Fitting a nanobody to a YCII-related protein

How can a binder cover a surface where oily rings and charged groups lie side by side? Nonpolar atoms gain from being hidden from water, while charges resist burial unless they find a partner. This is the problem posed by a patch of helix, loop and strand on a YCII-related domain-containing protein from Actinomycetes. The structures and binding effects discussed here are all computed, and none has been checked by experiment.

The target sequence: MDDGAAHEPEEWVVLLHTPGPGVDGPIFGDPRFAHHRAFLQSMAERGWLVAAGPFGDAGAEGMTVLRVRGPGAAAEAKRLAEADQSVTQGLLTVRVRPWRVVSQAEPATS

The starting nanobody: EVQLVESGGGLVQAGGSLRLSCVASGIISFGDFMAWYRQPPGNERDWVATIIGGWTYYADSVKGRFTVSRDNAKNTLYLQMNSLEPEDTATYYCWDFDEKIWGQGTLVTVSS

Folding the sequences together gives this model.
Amino acid sequence: MDDGAAHEPEEWVVLLHTPGPGVDGPIFGDPRFAHHRAFLQSMAERGWLVAAGPFGDAGAEGMTVLRVRGPGAAAEAKRLAEADQSVTQGLLTVRVRPWRVVSQAEPATS
Amino acid sequence: EVQLVESGGGLVQAGGSLRLSCVASGIISFGDFMAWYRQPPGNERDWVATIIGGWTYYADSVKGRFTVSRDNAKNTLYLQMNSLEPEDTATYYCWDFDEKIWGQGTLVTVSS
């Protein structure tokens, strides 16, 4: 069987957010957080958003997991994450990390 | 235009309870990212509580006494305020992070 179209490998990108320098008020009470939600909505519209949310332990830190496909998509995800206005306006700091998935459960087929 | 309308404020004695409501009017229902703020007389507006999806967050001064919740079928955000203290006296506002709009406010006065 000739597979003429290459499957583009998926790449995983993890975004780690912490409060920006000098931010000592509550993140979720800061109006600038609306920009971060707009960023997450744009990731969902692209089909890249797997999950996002704050960590359940103390602090205002959070994680977003993206799964992207295609040439340059991981670099573009990094660019967009760094351009999130919640980041550029100093509410959040982001660290963008490629993530090599070596174990992944498949959903059960009903 | 979407408007947020707060209600349920009033005069209550210290130790009492009130439930505030915030209803969105117009063609847009609430987003899943809403908050309550309050403005004490002569002071700046302070954050009180936020609800994001199923998660809630509270200012330290109200933790354990206030509960934010929503009823999506009624397009209504609530703030249950228990064990009220005189320092809770303020005009209370709801805020929609997606629409970036404030309500007009509802006054809560807590007397000793």

Residues are numbered sequentially along each chain, without an antibody numbering scheme. At the outset, the binder's W47, T50 and Y57 gather around target F28, and its T50 and Y37 hydrogen-bond to the backbone of target F28 and G29, respectively. Binder I52 rests on target F33, and binder F97 on target P31 and A34. Target R37 lies against the binder's own F33 and forms salt bridges with binder D32 and D98. Every mutation is in the binder, and each design is compared with the baseline, the best design so far.

1. True or false: with I to L at position 52, in CDR2, the binder is predicted to bind less well than the baseline? False; it is predicted to bind better. Isoleucine touches target F33, whereas leucine reaches target F28 and P54. Binder Y37 also gains packing on target G29 and P31, and binder W95 on P31. Moving the branch along the side chain seems to let these nonpolar surfaces settle together. L52 joins the baseline.

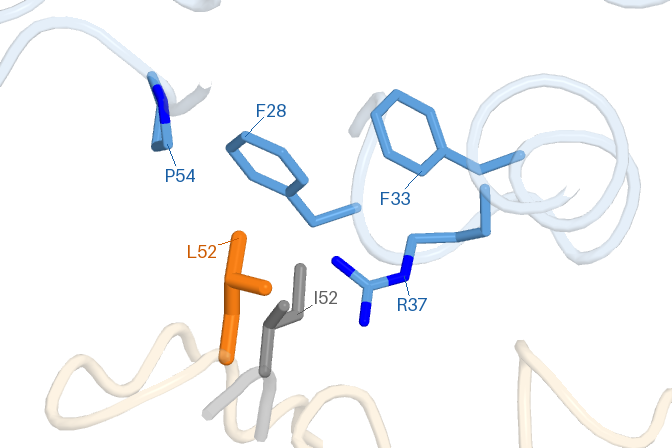
I to L at position 52 beside target F28, F33, R37 and P54, with the old side chain gray, the new one orange and target residues blue. Throughout, dashed lines are the polar contacts of just the one model drawn; some don't hold up in repeat predictions, and the text doesn't count them.

2. Is D to Q at position 98, in CDR3, predicted to improve on the baseline? No, it is a step backward. The salt bridge to target R37 disappears, and glutamine finds no lasting partner. The pose shifts, with binder F33 leaving target F33 and R37 as binder L52 moves onto them. The negative charge probably helps hold the binder in register.

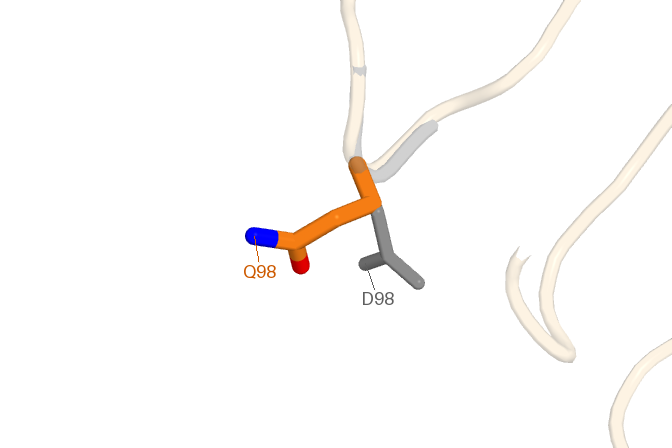
D to Q at position 98, with the old binder laid onto the new pose and no target residue near enough to draw.

3. With F to W at position 97, in CDR3, does the modeled binder hold the target more tightly? Seemingly not; its grip loosens. Phenylalanine fits against target D30, P31, F33 and A34, but tryptophan yields no reliable pose. The larger ring may not fit that space.

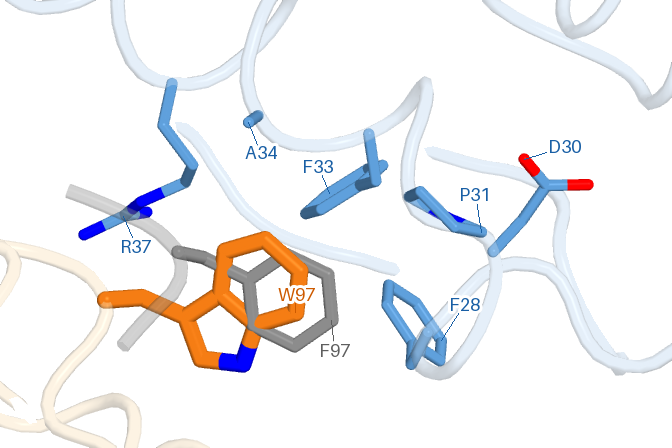
F to W at position 97, with target D30, P31, F33 and A34.

4. What would you expect L to D at position 52 to do to binding? The prediction is that it weakens it. Leucine's packing on target F28 and P54 gives way to an uncertain placement of the binder. A carboxylate is costly to strip of water, and those nonpolar neighbors would offer little in return.

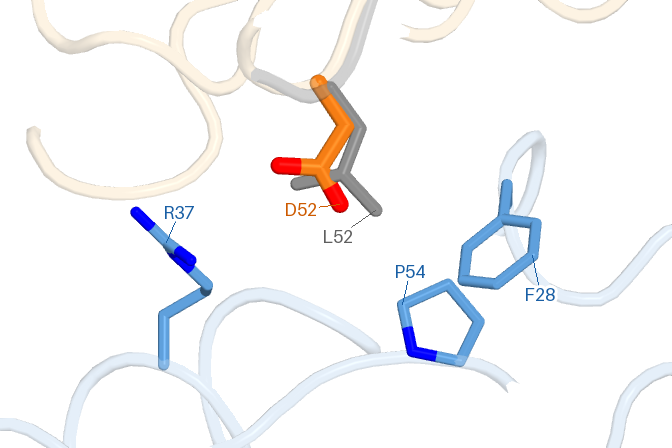
L to D at position 52, laid onto the earlier pose near target F28, R37 and P54.

5. True or false: L to F at position 52 with Y to D at position 57 lowers predicted binding? True, and by a lot. Both original CDR2 residues touch target F28, and the variant has no dependable pose. Extra bulk at 52 or a charge replacing the ring at 57 could be responsible.

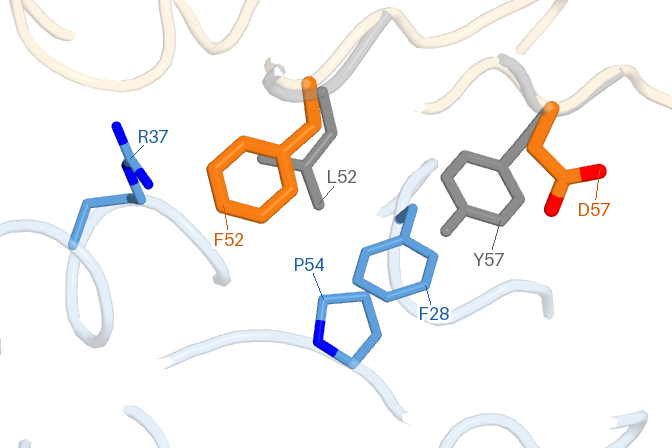
L to F at position 52 and Y to D at position 57, laid onto the earlier pose by target F28 and P54.

6. Would F to Y at position 97 with D to E at position 98 be a predicted improvement? No, a long step backward. Neither the packing around target P31 and A34 nor the salt bridge to target R37 can be counted on, as the pose becomes uncertain. An added hydroxyl and a longer acid look conservative, but together they seem to spoil the fit.

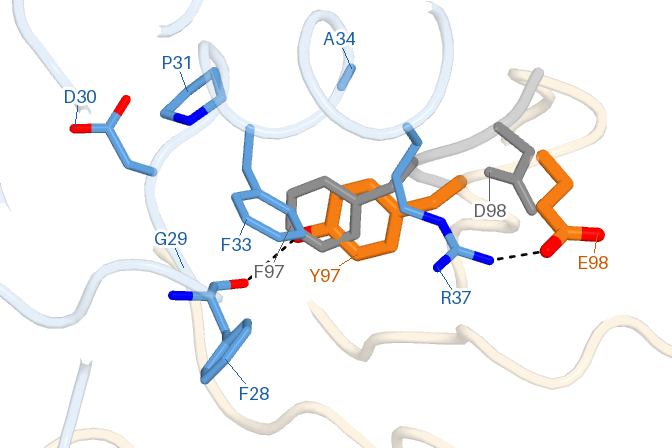
F to Y at position 97 and D to E at position 98, with target P31, F33, A34 and R37.

7. Does F to L at position 33, in CDR1, with D to S at position 98 tighten the modeled grip? Seemingly not; it loosens greatly, and no convincing pose emerges. In the baseline, binder F33 lies against target F28, F33 and R37, while binder D98 pairs with that same arginine. Disturbing both partners of R37 may be too much, though we cannot divide the blame.

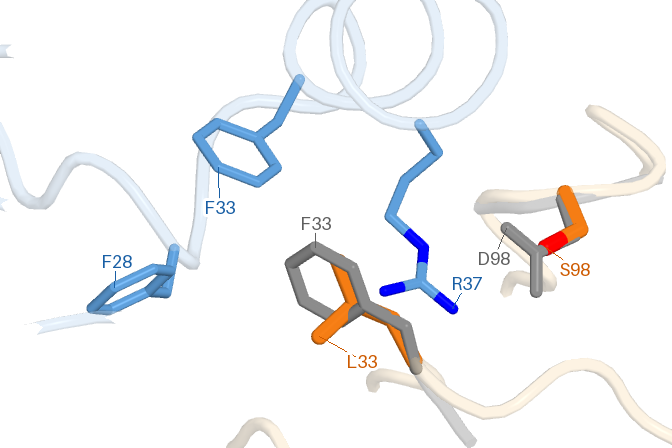
F to L at position 33 and D to S at position 98, laid onto the earlier pose near target F28, F33 and R37.

8. What should L to Q at position 52 with D to S at position 98 do to predicted binding? Probably weaken it severely. The pair makes the contact with target F28 and P54 polar and removes a charge facing target R37. The binder has no trustworthy placement, and either change could contribute.

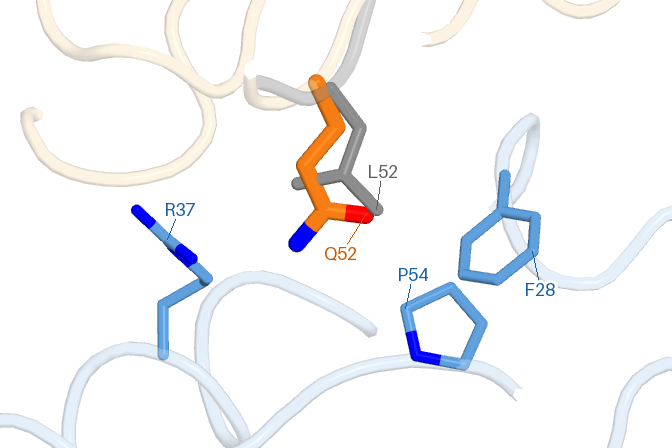
L to Q at position 52, laid onto the earlier pose beside target F28, R37 and P54.

9. True or false: with K to P at position 100, in CDR3, predicted binding falls below the baseline? False; it improves greatly. Both residues pack on target A34, so the contacts do not explain the gain. Proline might steady the loop, or the benefit might come from removing a long, positively charged side chain. P100 is carried forward alongside L52.

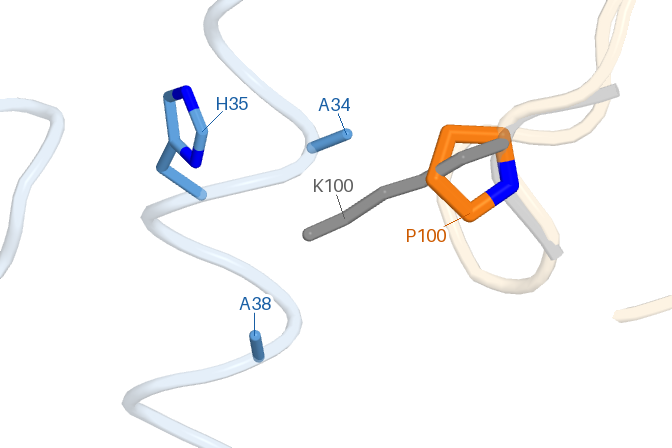
K to P at position 100, with target A34, H35 and A38.

10. Is L to W at position 52 a predicted advance on the baseline? No, a large setback. Tryptophan keeps target F28 and reaches target F33 and L40, but gives up P54. Meanwhile binder Y37 and W95 lose target P31, and binder F33 loses target F28. The big ring appears to win its contacts at the expense of the wider fit.

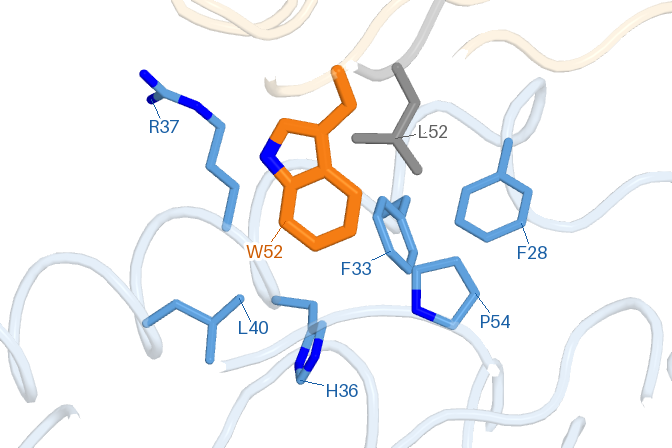
L to W at position 52, with target F28, F33, L40 and P54.

11. With Y to H at position 57, does the modeled binder hold on more firmly? Seemingly not; its hold is far weaker. Tyrosine packs on target F28, while histidine leaves the pose in doubt. A smaller, more polar ring may cover that phenylalanine poorly.

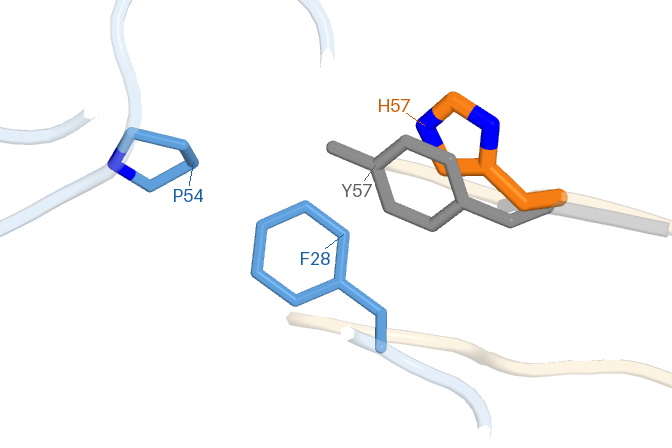
Y to H at position 57, laid onto the earlier pose next to target F28 and P54.

12. What do you expect of Y to E at position 57? It is predicted to weaken binding sharply, with no secure pose. Glutamate replaces the broad face that meets target F28 with a flexible, charged chain, which is probably a poor match for an oily ring.

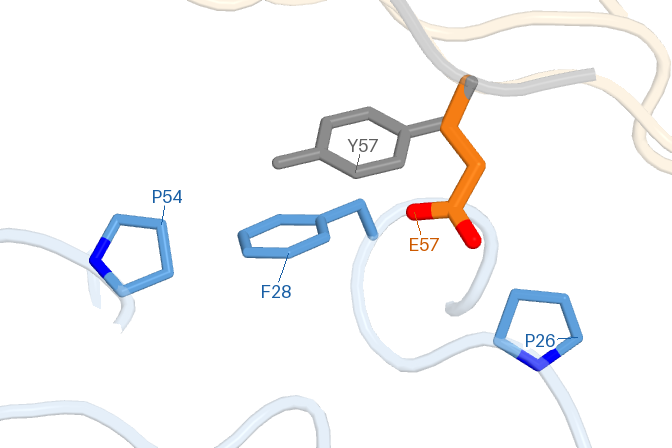
Y to E at position 57, with target P26, F28 and P54.

13. True or false: Y to Q at position 57 with P to R at position 100 reduces predicted binding? True, and heavily. The residues packing on target F28 and A34 both change, and the pose is unresolved. Losing the ring and restoring a positive charge are both plausible causes.

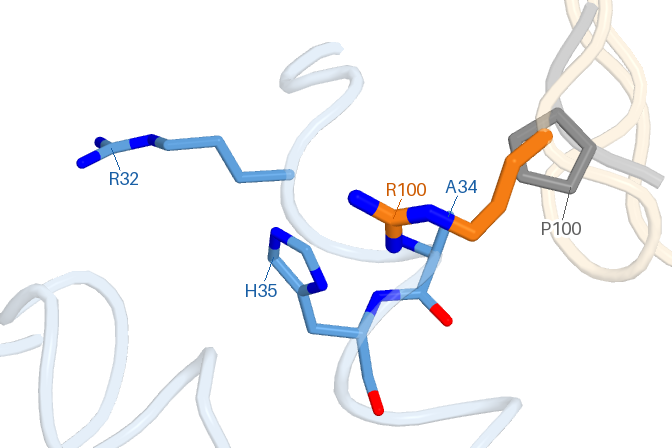
P to R at position 100, laid onto the earlier pose near target R32, A34 and H35.

14. Is F to M at position 33 with G to S at position 53, in CDR2, predicted to beat the baseline? Yes, it is an improvement. Methionine keeps the contacts with target F28, F33 and R37, while position 53 makes no steady contact before or after. Binder W47 gains packing on target F28 as binder L52 loses it. A flexible methionine may fit more easily, or serine may shape its loop, but neither is tested alone. Both enter the baseline.

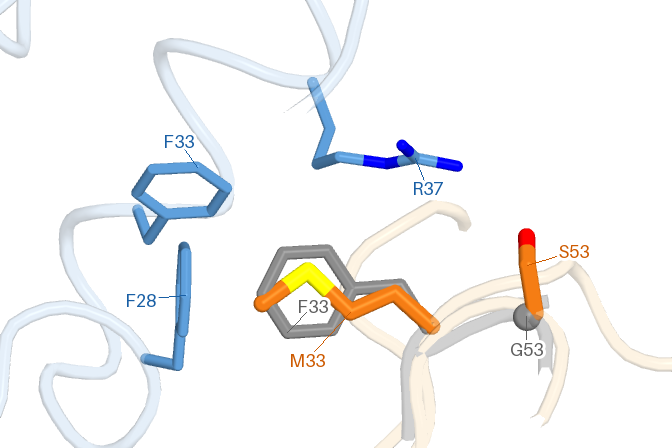
F to M at position 33 and G to S at position 53, with target F28, F33 and R37.

15. Does E to R at position 99, in CDR3, give a tighter modeled hold? Seemingly not; the hold stays similar. Neither side chain makes lasting contact with the target, which may be why even a charge reversal is tolerated. The baseline keeps E99.

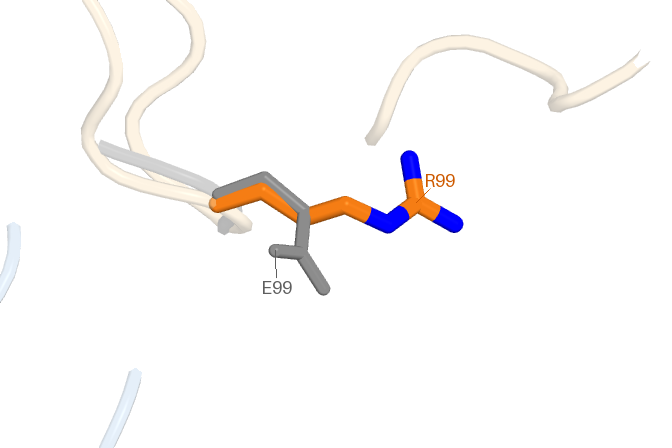
E to R at position 99, with no target residue close enough to draw.

16. What might M to D at position 33 with D to T at position 98 do to predicted binding? Probably weaken it. The new aspartate forms a salt bridge with target R37 as the one from position 98 vanishes, and methionine's packing on target F28 and F33 is lost. Binder L52 moves from target P54 onto those rings. A relocated salt bridge apparently does not make up for the combined losses.

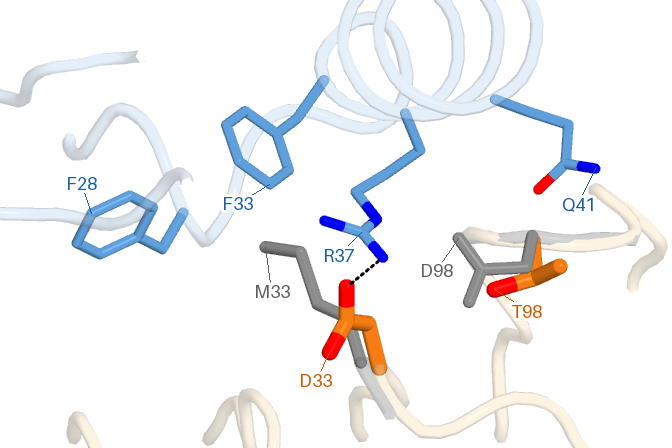
M to D at position 33 and D to T at position 98, with target F28, F33, R37 and Q41.

17. True or false: on the present baseline, Y to E at position 57 lowers predicted binding? True. This time there is a pose to inspect, in which glutamate only grazes target F28 and binder W47 loses its packing there too. Binder W102 gains contact with target P31, but that seems insufficient to offset uncovering F28.

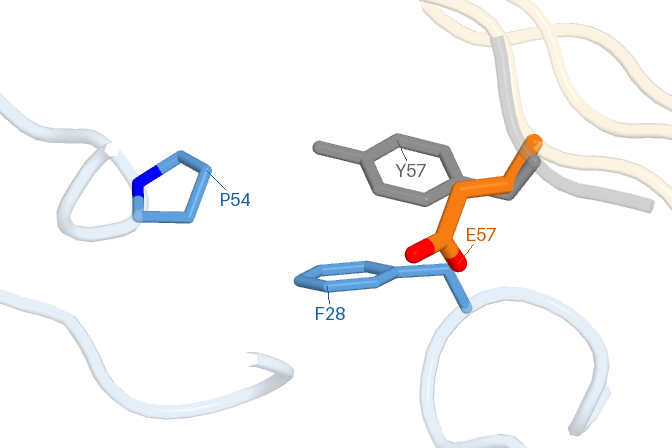
Y to E at position 57, with target F28 and P54.

18. Would P to G at position 100 be a predicted improvement? No, the two are roughly equal, and P100 stays. Glycine gives up target A34 and binder L52 loses target P54, while binder F97 gains target D30 and binder W102 gains target P31. Since flexible glycine does about as well, the gain in design 9 may owe more to removing lysine than to proline's stiffness.

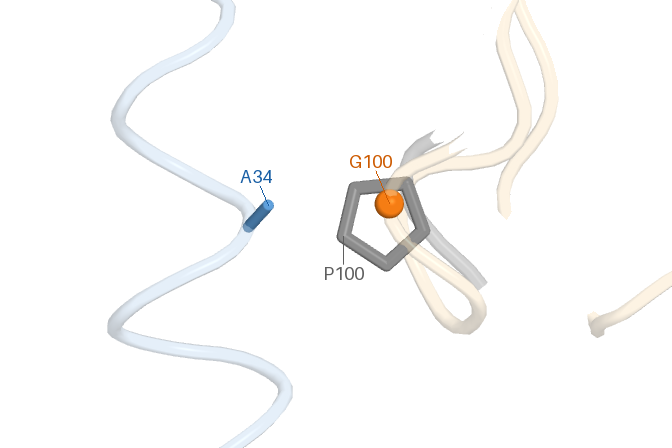
P to G at position 100, beside target A34.

19. With D to S at position 32, in CDR1, is the modeled grip any tighter? Seemingly not; it is much looser. In this baseline the aspartate only brushes target R37, and serine makes no steady contact, so direct contacts hardly account for the drop. Longer-range attraction to the arginine, or support for the loop's shape, may be involved.

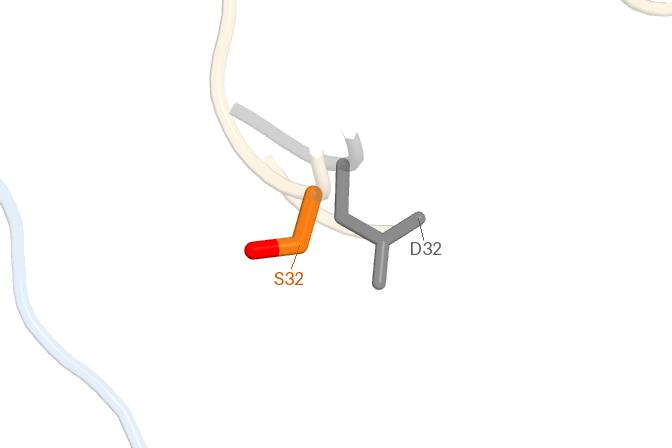
D to S at position 32, with the old binder laid onto the new pose and no target residue within drawing range.

The best overall is design 14, carrying M33, L52, S53 and P100. It is predicted to bind far better than the starting nanobody, and its interface is modeled with confidence.

Its sequence: EVQLVESGGGLVQAGGSLRLSCVASGIISFGDMMAWYRQPPGNERDWVATILSGWTYYADSVKGRFTVSRDNAKNTLYLQMNSLEPEDTATYYCWDFDEPIWGQGTLVTVSS

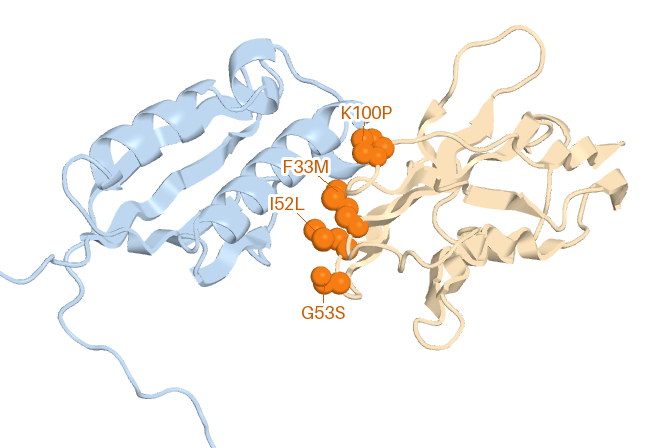
The final complex, with the target pale blue, the binder pale orange and the side chains that differ from the start as orange spheres.

So what does this target want? The predictions favor a close nonpolar cover for target F28, supplied by binder M33, W47, T50 and Y57, with tyrosine preferred to every replacement tried at 57. They favor a medium-sized aliphatic side chain at binder position 52, where leucine meets target P54, and phenylalanine at 97, against target P31, F33 and A34. Binder Y37 and W95 also cover P31, and binder Y37 and T50 hydrogen-bond to the target backbone, although these three positions and W47 are never varied.

Around target R37, the predictions favor keeping the binder's aspartates at both 98 and 32, even though only D98 retains a salt bridge. Binder position 100 does better with a compact, uncharged residue, while 99 accepts either charge. They argue against tryptophan at 52 or 97, acids or other small polar replacements facing target F28, and a long positive side chain at 100.